The target is the DNA polymerase III delta subunit, possibly just one domain of it: MSDVLNVLAGLRRPRLLIRAARLGMSDYSRDRTLPRLISAHASKRPEETVRYLLEAEAKAECGRRDGNAGYSPARHIEILIALMAEARLIPRGPTAV

The starting design is a 120-residue nanobody: QVKLQQSGGGLVQPGGSLRLSCAASESFSDDYLMGWYRQAPGNQRELVATILLSGTPNYADSVKGRFTISRDNAKNTVYLQMNNLEPGDTAVYYCNLGRIIRSEDEPPYWGQGTQVTVSS

Predicted structure:
Amino acid sequence: MSDVLNVLAGLRRPRLLIRAARLGMSDYSRDRTLPRLISAHASKRPEETVRYLLEAEAKAECGRRDGNAGYSPARHIEILIALMAEARLIPRGPTAV
Amino acid sequence: QVKLQQSGGGLVQPGGSLRLSCAASESFSDDYLMGWYRQAPGNQRELVATILLSGTPNYADSVKGRFTISRDNAKNTVYLQMNNLEPGDTAVYYCNLGRIIRSEDEPPYWGQGTQVTVSS
């Protein structure tokens, strides 16, 4: 299993997408957003959720770079919002007493 | 401009312990990752340990179980407790602070480096 925090720390995107995602975090609802983005994986722990969101984000980014007609900036921003919010929820390991 | 003040380090025998500190000149939001990388002579800089400001730690495999990263939120400071040090831990340790999921115009901040030498 790769370290998702290191992947997130290296993730760089255009300024306008990042700014929009940060502004949208205050309205993020886990229960509404995750089913739309990752379907059957929506109830996973935050760390597992981040792995699925990273896959979705990678596909959206490829679509953006390649000029794919199906690319949606709004959906891409929504994925980034979820990534940012879910990353904050990743707990310490289960050995904490 | 953010400044990272590193402290700690030095010369220690194998099996010994050291504690590194890194203090940021400003407070930061929860989406910042802070920690250490290290660079031995002739090698590339490598991850050692990072901690999200919410408290979630992460470690390189080579230091798991020996090193512990922690954060003092009130002081904008992270600490690296290094136990059971080995000669292979000898390197310059650099503090790093950066936002996760960032734009291309938000480079991370680096400390100036602290030498750690493990020598019998």

Numbering is sequential along each chain, not by an antibody scheme. Structures and outcomes all come from computation, with nothing measured at the bench.

The binder's CDR3 lies across the target's Leu8, Leu83 and Met84, hydrogen-bonds to its 11–13 loop and forms salt bridges with its Arg15 and Arg22. CDR1 meets target Arg88, while CDR2 sits by target Leu5 and Ile90. Each step swaps binder residues in the parent sequence, the best design so far, which stays the same unless noted.

## Step 1: I51L, I101P, S103R

Ile51 has no lasting contact, Ile101 rests on target Leu8, Leu83 and Met84, and Ser103 lies against target Arg15 and Ile18. Computed binding goes down sharply, with no reliable pose. Proline cannot donate a backbone hydrogen bond, and arginine may be repelled by Arg15.

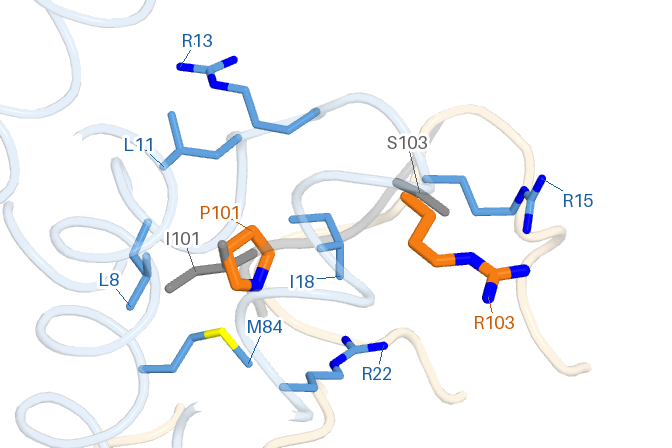
I101P and S103R near target Leu8, Arg15 and Met84, with old side chains gray, new ones orange and target residues blue. Dashes in these pictures mark polar contacts in a single prediction; the text goes by what most predictions agree on, which may be fewer bonds.

## Step 2: I51M, R99K, D105F

Ile51 makes no steady contact, Arg99 leans on target Arg22 despite their like charges, and Asp105 pairs with target Arg15. By the model, the variant is far less likely to bind and cannot be placed confidently. Losing the salt bridge is a plausible cause.

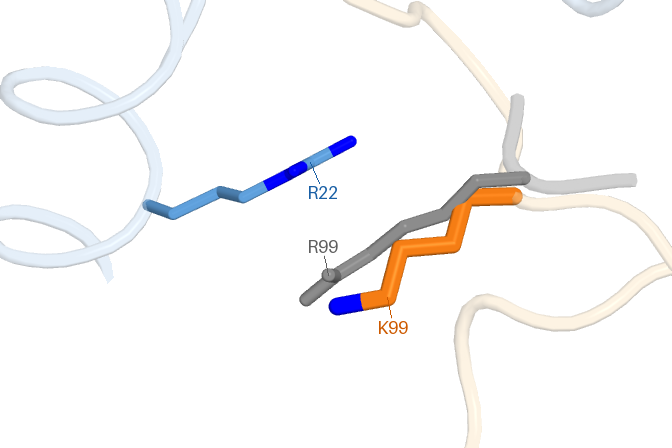
R99K beside target Arg22.

## Step 3: D31E, G55E, T56L

Asp31 pairs with target Arg88, Gly55 grazes target Arg92, and Thr56 touches target Leu5 and hydrogen-bonds to the Ile90 backbone. Computed binding goes down. Both glutamates keep the old contacts, while Leu56 meets target Met1 and Ile90 without the hydrogen bond, which may be the cost.

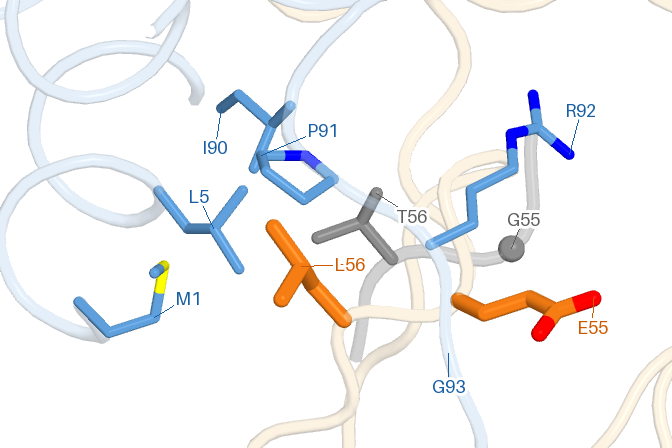
T56L and G55E near target Met1, Leu5, Ile90 and Arg92.

## Step 4: L52V, S54N, E106P

Leu52 contacts target Leu5, Ser54 has no regular partner, and Glu106 pairs with target Arg22. The model finds binding much less likely and settles on no pose. Proline removes a salt bridge and may distort CDR3, while valine may fall short of Leu5.

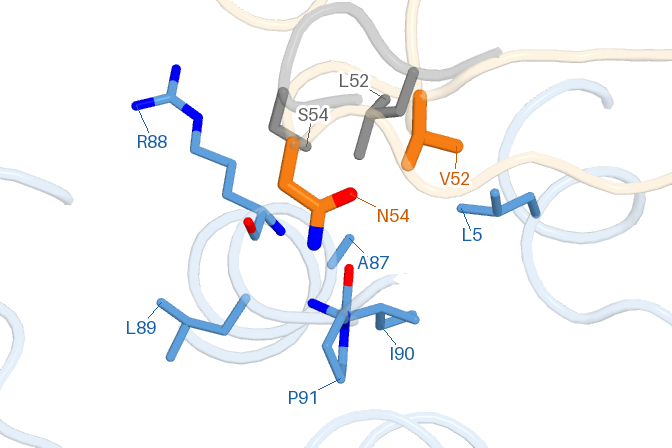
S54N and L52V near target Leu5 and Ile90, with the variant laid onto the earlier pose.

## Step 5: R99N, I101A, D105S

Arg99 adjoins target Arg22, Ile101 covers the hydrophobic patch around target Met84, and Asp105 bridges to target Arg15. Computed binding goes down steeply, leaving no trustworthy pose. Giving up nonpolar bulk and a charge pair together probably costs too much.

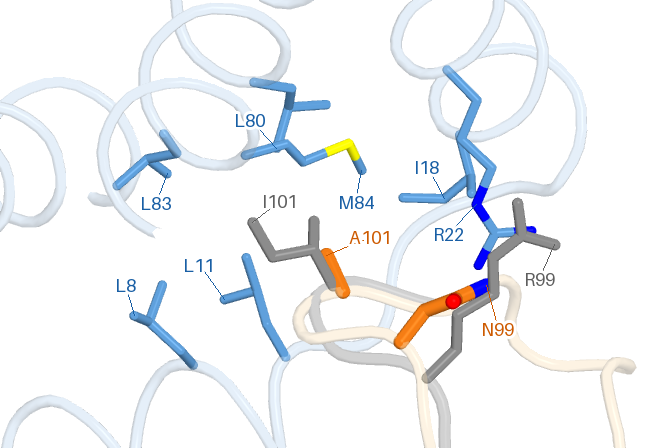
I101A and R99N near target Leu8, Arg22 and Met84.

## Step 6: P57L, R99N, I100L

Pro57 has no stable contact, Arg99 lies against target Arg22, and Ile100 touches target Leu8 and Ala9. This variant is far less likely to bind, by the model, and its placement is uncertain. The contacts single out no cause.

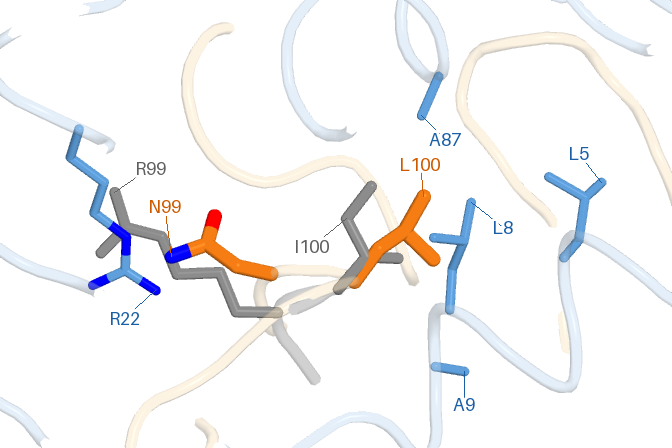
I100L and R99N near target Leu8, Ala9 and Arg22.

## Step 7: N58L, I101M, S103N

Asn58 brushes target Asp3 and Asn6, Ile101 sits on the Met84 patch, and Ser103 meets target Arg15 and Ile18. A large drop in computed binding follows, with no dependable pose. Both CDR3 side chains lengthen, so crowding is possible.

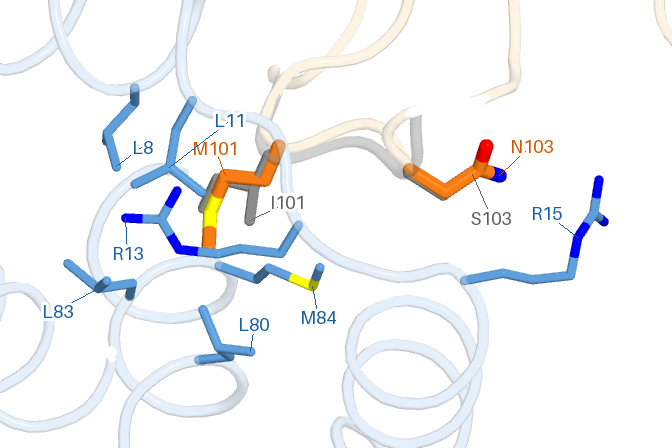
I101M and S103N near target Leu8, Arg15 and Met84.

## Step 8: R99Y, I101L, S103A

The old residues contact the target's Arg22, its Met84 patch, and its Arg15 and Ile18, respectively. Computed binding goes down. The replacements keep those partners and Leu101 adds target Leu11, but the binder shifts and its Arg102 loses a hydrogen bond to target Ala9. Leucine's different branching may seat the loop less well.

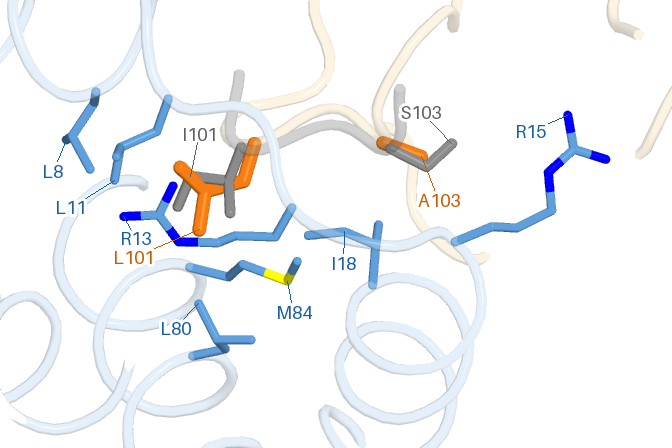
I101L and S103A near target Leu11, Ile18 and Met84.

## Step 9: D31N, N58V, I100L

Asp31 pairs with target Arg88, Asn58 skims target Asp3 and Asn6, and Ile100 rests on target Leu8 and Ala9. The model rates binding less likely. Leu100 keeps both partners in a shifted pose, but Asn31 has no salt bridge and Val58 no steady contact. These uncompensated losses may explain the decline.

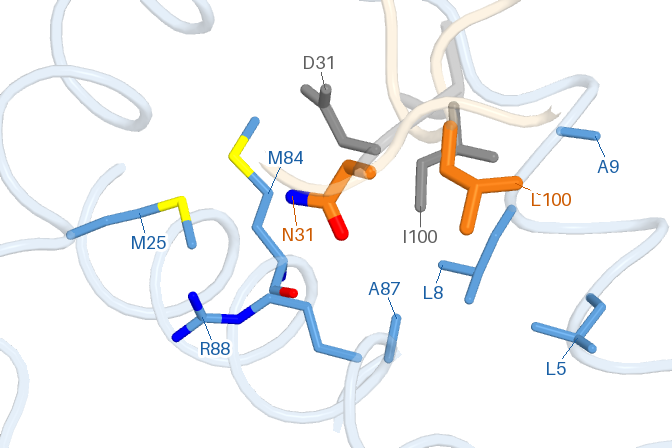
I100L and D31N near target Leu8, Ala9 and Arg88.

## Step 10: G55Q, R99D, S103L

Gly55 lightly touches target Arg92, Arg99 flanks target Arg22, and Ser103 sits by target Arg15 and Ile18. Computed binding goes far down, and no convincing pose emerges. An acid facing Arg22 looks attractive, but any benefit is outweighed, perhaps by leucine's bulk at 103.

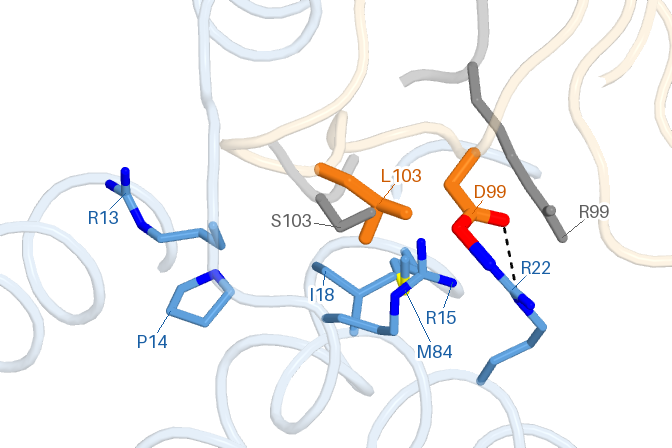
S103L and R99D near target Arg15, Ile18 and Arg22.

## Step 11: D30W, T56M, R99Y

Asp30 contacts target Arg88, Thr56 bonds to the target's Ile90 backbone, and Arg99 abuts target Arg22. Binding is less likely, by the model, and the pose is unresolved. Trading three polar side chains for largely nonpolar ones may suit these surroundings poorly.

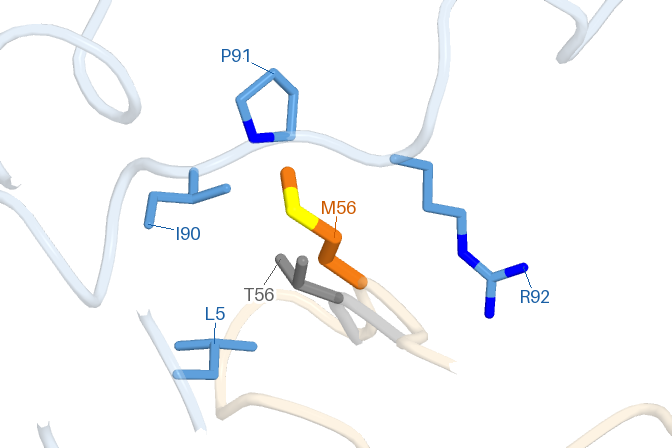
T56M near target Leu5 and Ile90, with the variant laid onto the earlier pose.

## Step 12: T56I, R99I, R102K

Thr56 meets target Leu5 and Ile90, Arg99 meets target Arg22, and Arg102 hydrogen-bonds to the target backbone at Ala9, Leu11 and Arg13. Computed binding goes down. The binder moves, Ile56 loses contact and Ile99 only grazes Arg22. Lys102 lies against target Arg12 but keeps just the Arg13 bond, suggesting looser anchoring.

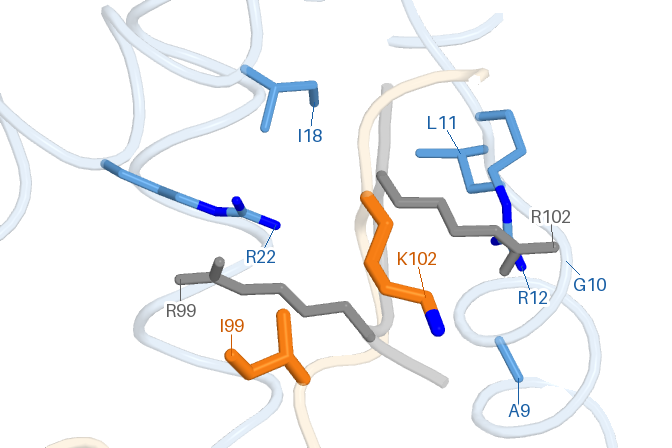
R102K and R99I near target Ala9, Arg12 and Arg22.

## Step 13: L52Y, N58E, R102N

Leu52 rests on target Leu5, Asn58 brushes target Asp3 and Asn6, and Arg102 holds the target backbone at Ala9, Leu11 and Arg13. The model makes this variant less likely to bind. Tyr52 and Glu58 meet target Arg92 in an altered pose, and Asn102 retains only the Arg13 bond. The new contacts apparently cannot replace the old.

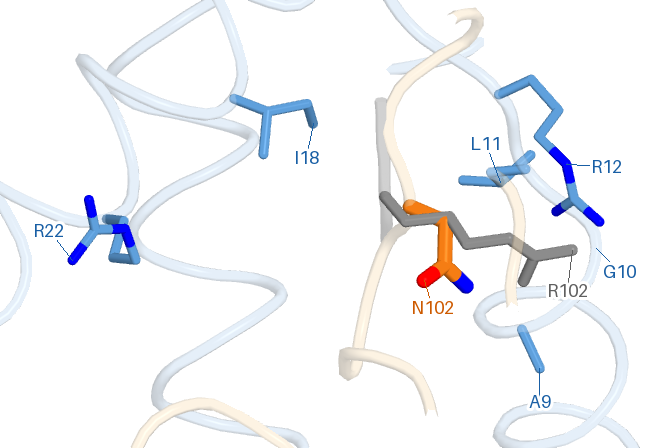
R102N near target Ala9, Leu11 and Arg12.

## Step 14: R99E, R102P, S103R

Arg99 borders target Arg22, Arg102 bonds to the target's 11–13 loop, and Ser103 faces target Arg15 and Ile18. Down goes computed binding, by a wide margin and without a credible pose. Proline probably disrupts the backbone pairing, while Arg103 again brings positive charge toward Arg15.

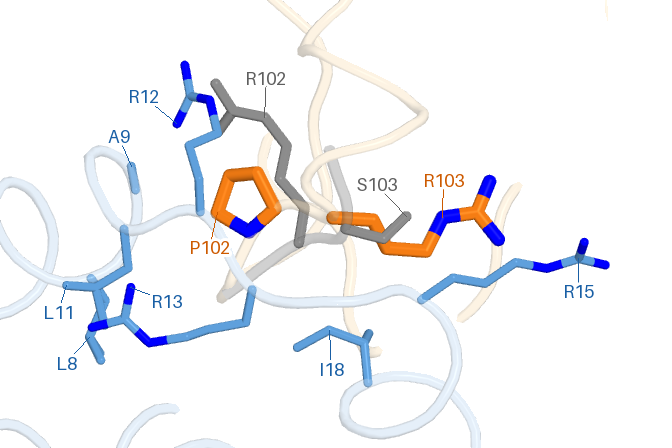
R102P and S103R near target Leu11, Arg13 and Arg15.

## Step 15: N58Y, I101V, S103A

Asn58 skims target Asp3 and Asn6, Ile101 covers target Leu8, Leu83 and Met84, and Ser103 touches target Arg15 and Ile18. Computed binding goes up, and this becomes the parent sequence.

Tyr58 lies against target Asp3, Leu5 and Asn6, Val101 meets target Leu11 and Met84, and Ala103 keeps serine's partners. Binder Ile100 gains target Ala87, although Asp31 loses its salt bridge. Fuller CDR2 contact and a compact, still beta-branched residue at 101 may both help. Ala103 also appears in step 8, so it does not guarantee a gain.

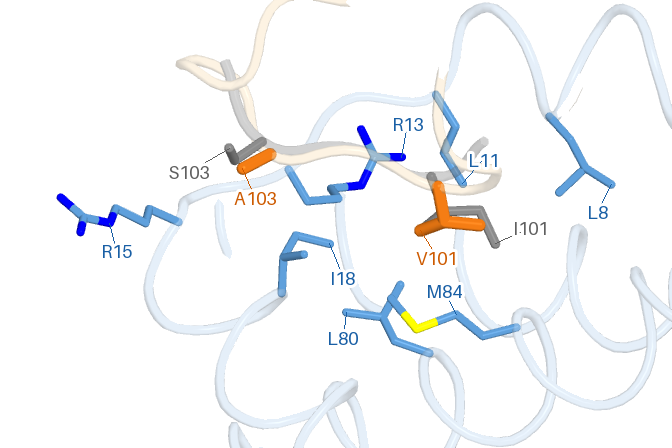
I101V and S103A near target Leu11, Ile18 and Met84.

## Step 16: T56R, P57A, Y58A

Thr56 now hydrogen-bonds to the target backbone from Ile90 to Arg92, Pro57 grazes target Leu5 and Arg92, and Tyr58 covers target Asp3, Leu5 and Asn6. The variant is more likely to bind, by the model, and takes over as the parent sequence.

Arg56 forms salt bridges with target Asp3 and Glu47 and lies along Leu5 and Ile90, despite the target's nearby Arg51. Both alanines touch Asp3 and Leu5, Ala57 only faintly. The charge pairs, unavailable to leucine, methionine or isoleucine, are the likeliest benefit, though no variant isolates them.

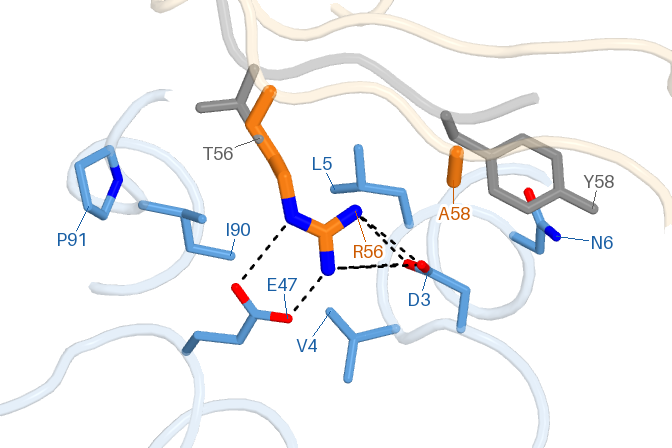
T56R and Y58A near target Asp3, Leu5 and Glu47.

## Step 17: L33I, L53I, Y59A

Leu33 touches target Leu8 and Ala9, Leu53 has no steady partner, and Tyr59's backbone bonds to target Asn6. Computed binding holds about level, so the parent sequence stays. Ile33 turns to target Leu5, Ile53 stays clear and Ala59 merely brushes Asn6. A new bond from binder Thr50 to Asn6 may compensate.

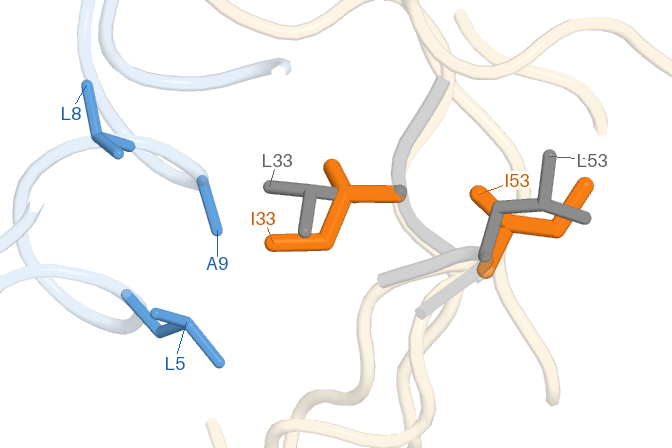
L33I and L53I near target Leu5, Leu8 and Ala9.

## Step 18: D30S, L52D, G55A

Asp30 now pairs with target Arg88, Leu52 rests on target Leu5 and Ile90, and Gly55 grazes target Arg92. Computed binding goes down heavily. In a displaced pose, Ser30 loses contact, Asp52 pairs with Arg92 and Ala55 bonds to the target's Ala96 backbone. A charge at the hydrophobic site of Leu52 plausibly drives the shift.

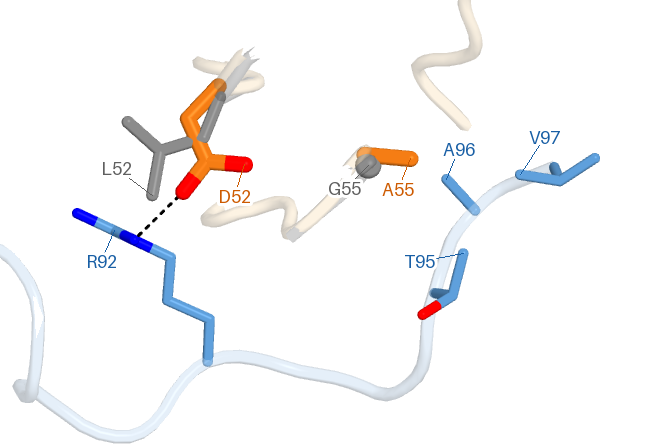
L52D and G55A near target Arg92 and Ala96, with the old binder laid onto the new pose.

## What the predictions favor

The best design, from step 16, carries T56R, P57A, N58A, I101V and S103A relative to the start. By the model it is far more likely to bind, with a confidently predicted interface.

Final sequence: QVKLQQSGGGLVQPGGSLRLSCAASESFSDDYLMGWYRQAPGNQRELVATILLSGRAAYADSVKGRFTISRDNAKNTVYLQMNNLEPGDTAVYYCNLGRIVRAEDEPPYWGQGTQVTVSS

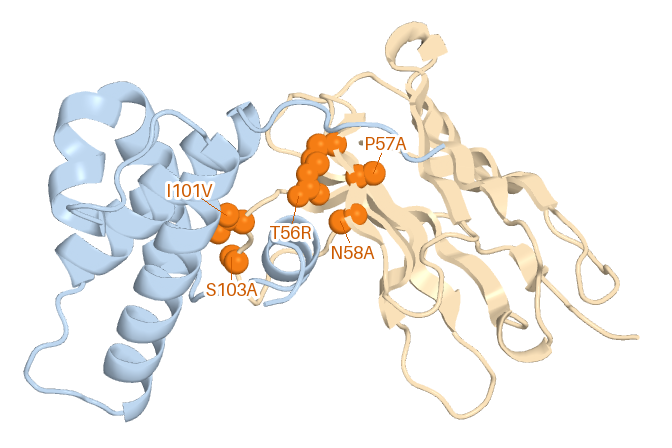
The final complex, target pale blue and binder pale orange, with side chains that differ from the start as orange spheres.

Because swaps come in groups, single-position preferences are inferences. The predictions favor a CDR3 with beta-branched hydrophobes at 100 and 101, facing target Leu8, Leu11, Met84 and Ala87. They also favor Arg102 with its backbone paired to target Arg13, and a small residue at 103. Acids at binder 30, 105 and 106 answer target Arg88, Arg15 and Arg22. In CDR2, Leu52 covers target Leu5 and Ile90, while Arg56 reaches target Asp3 and Glu47, with alanines at 57 and 58.

The predictions argue against proline at 101, 102 or 106, bulk at 103, purely nonpolar residues at 56, an acid at 52, and removing the CDR3 acids. Arg99 is best kept despite its like-charged neighbor, since every variant replacing it has lower computed binding.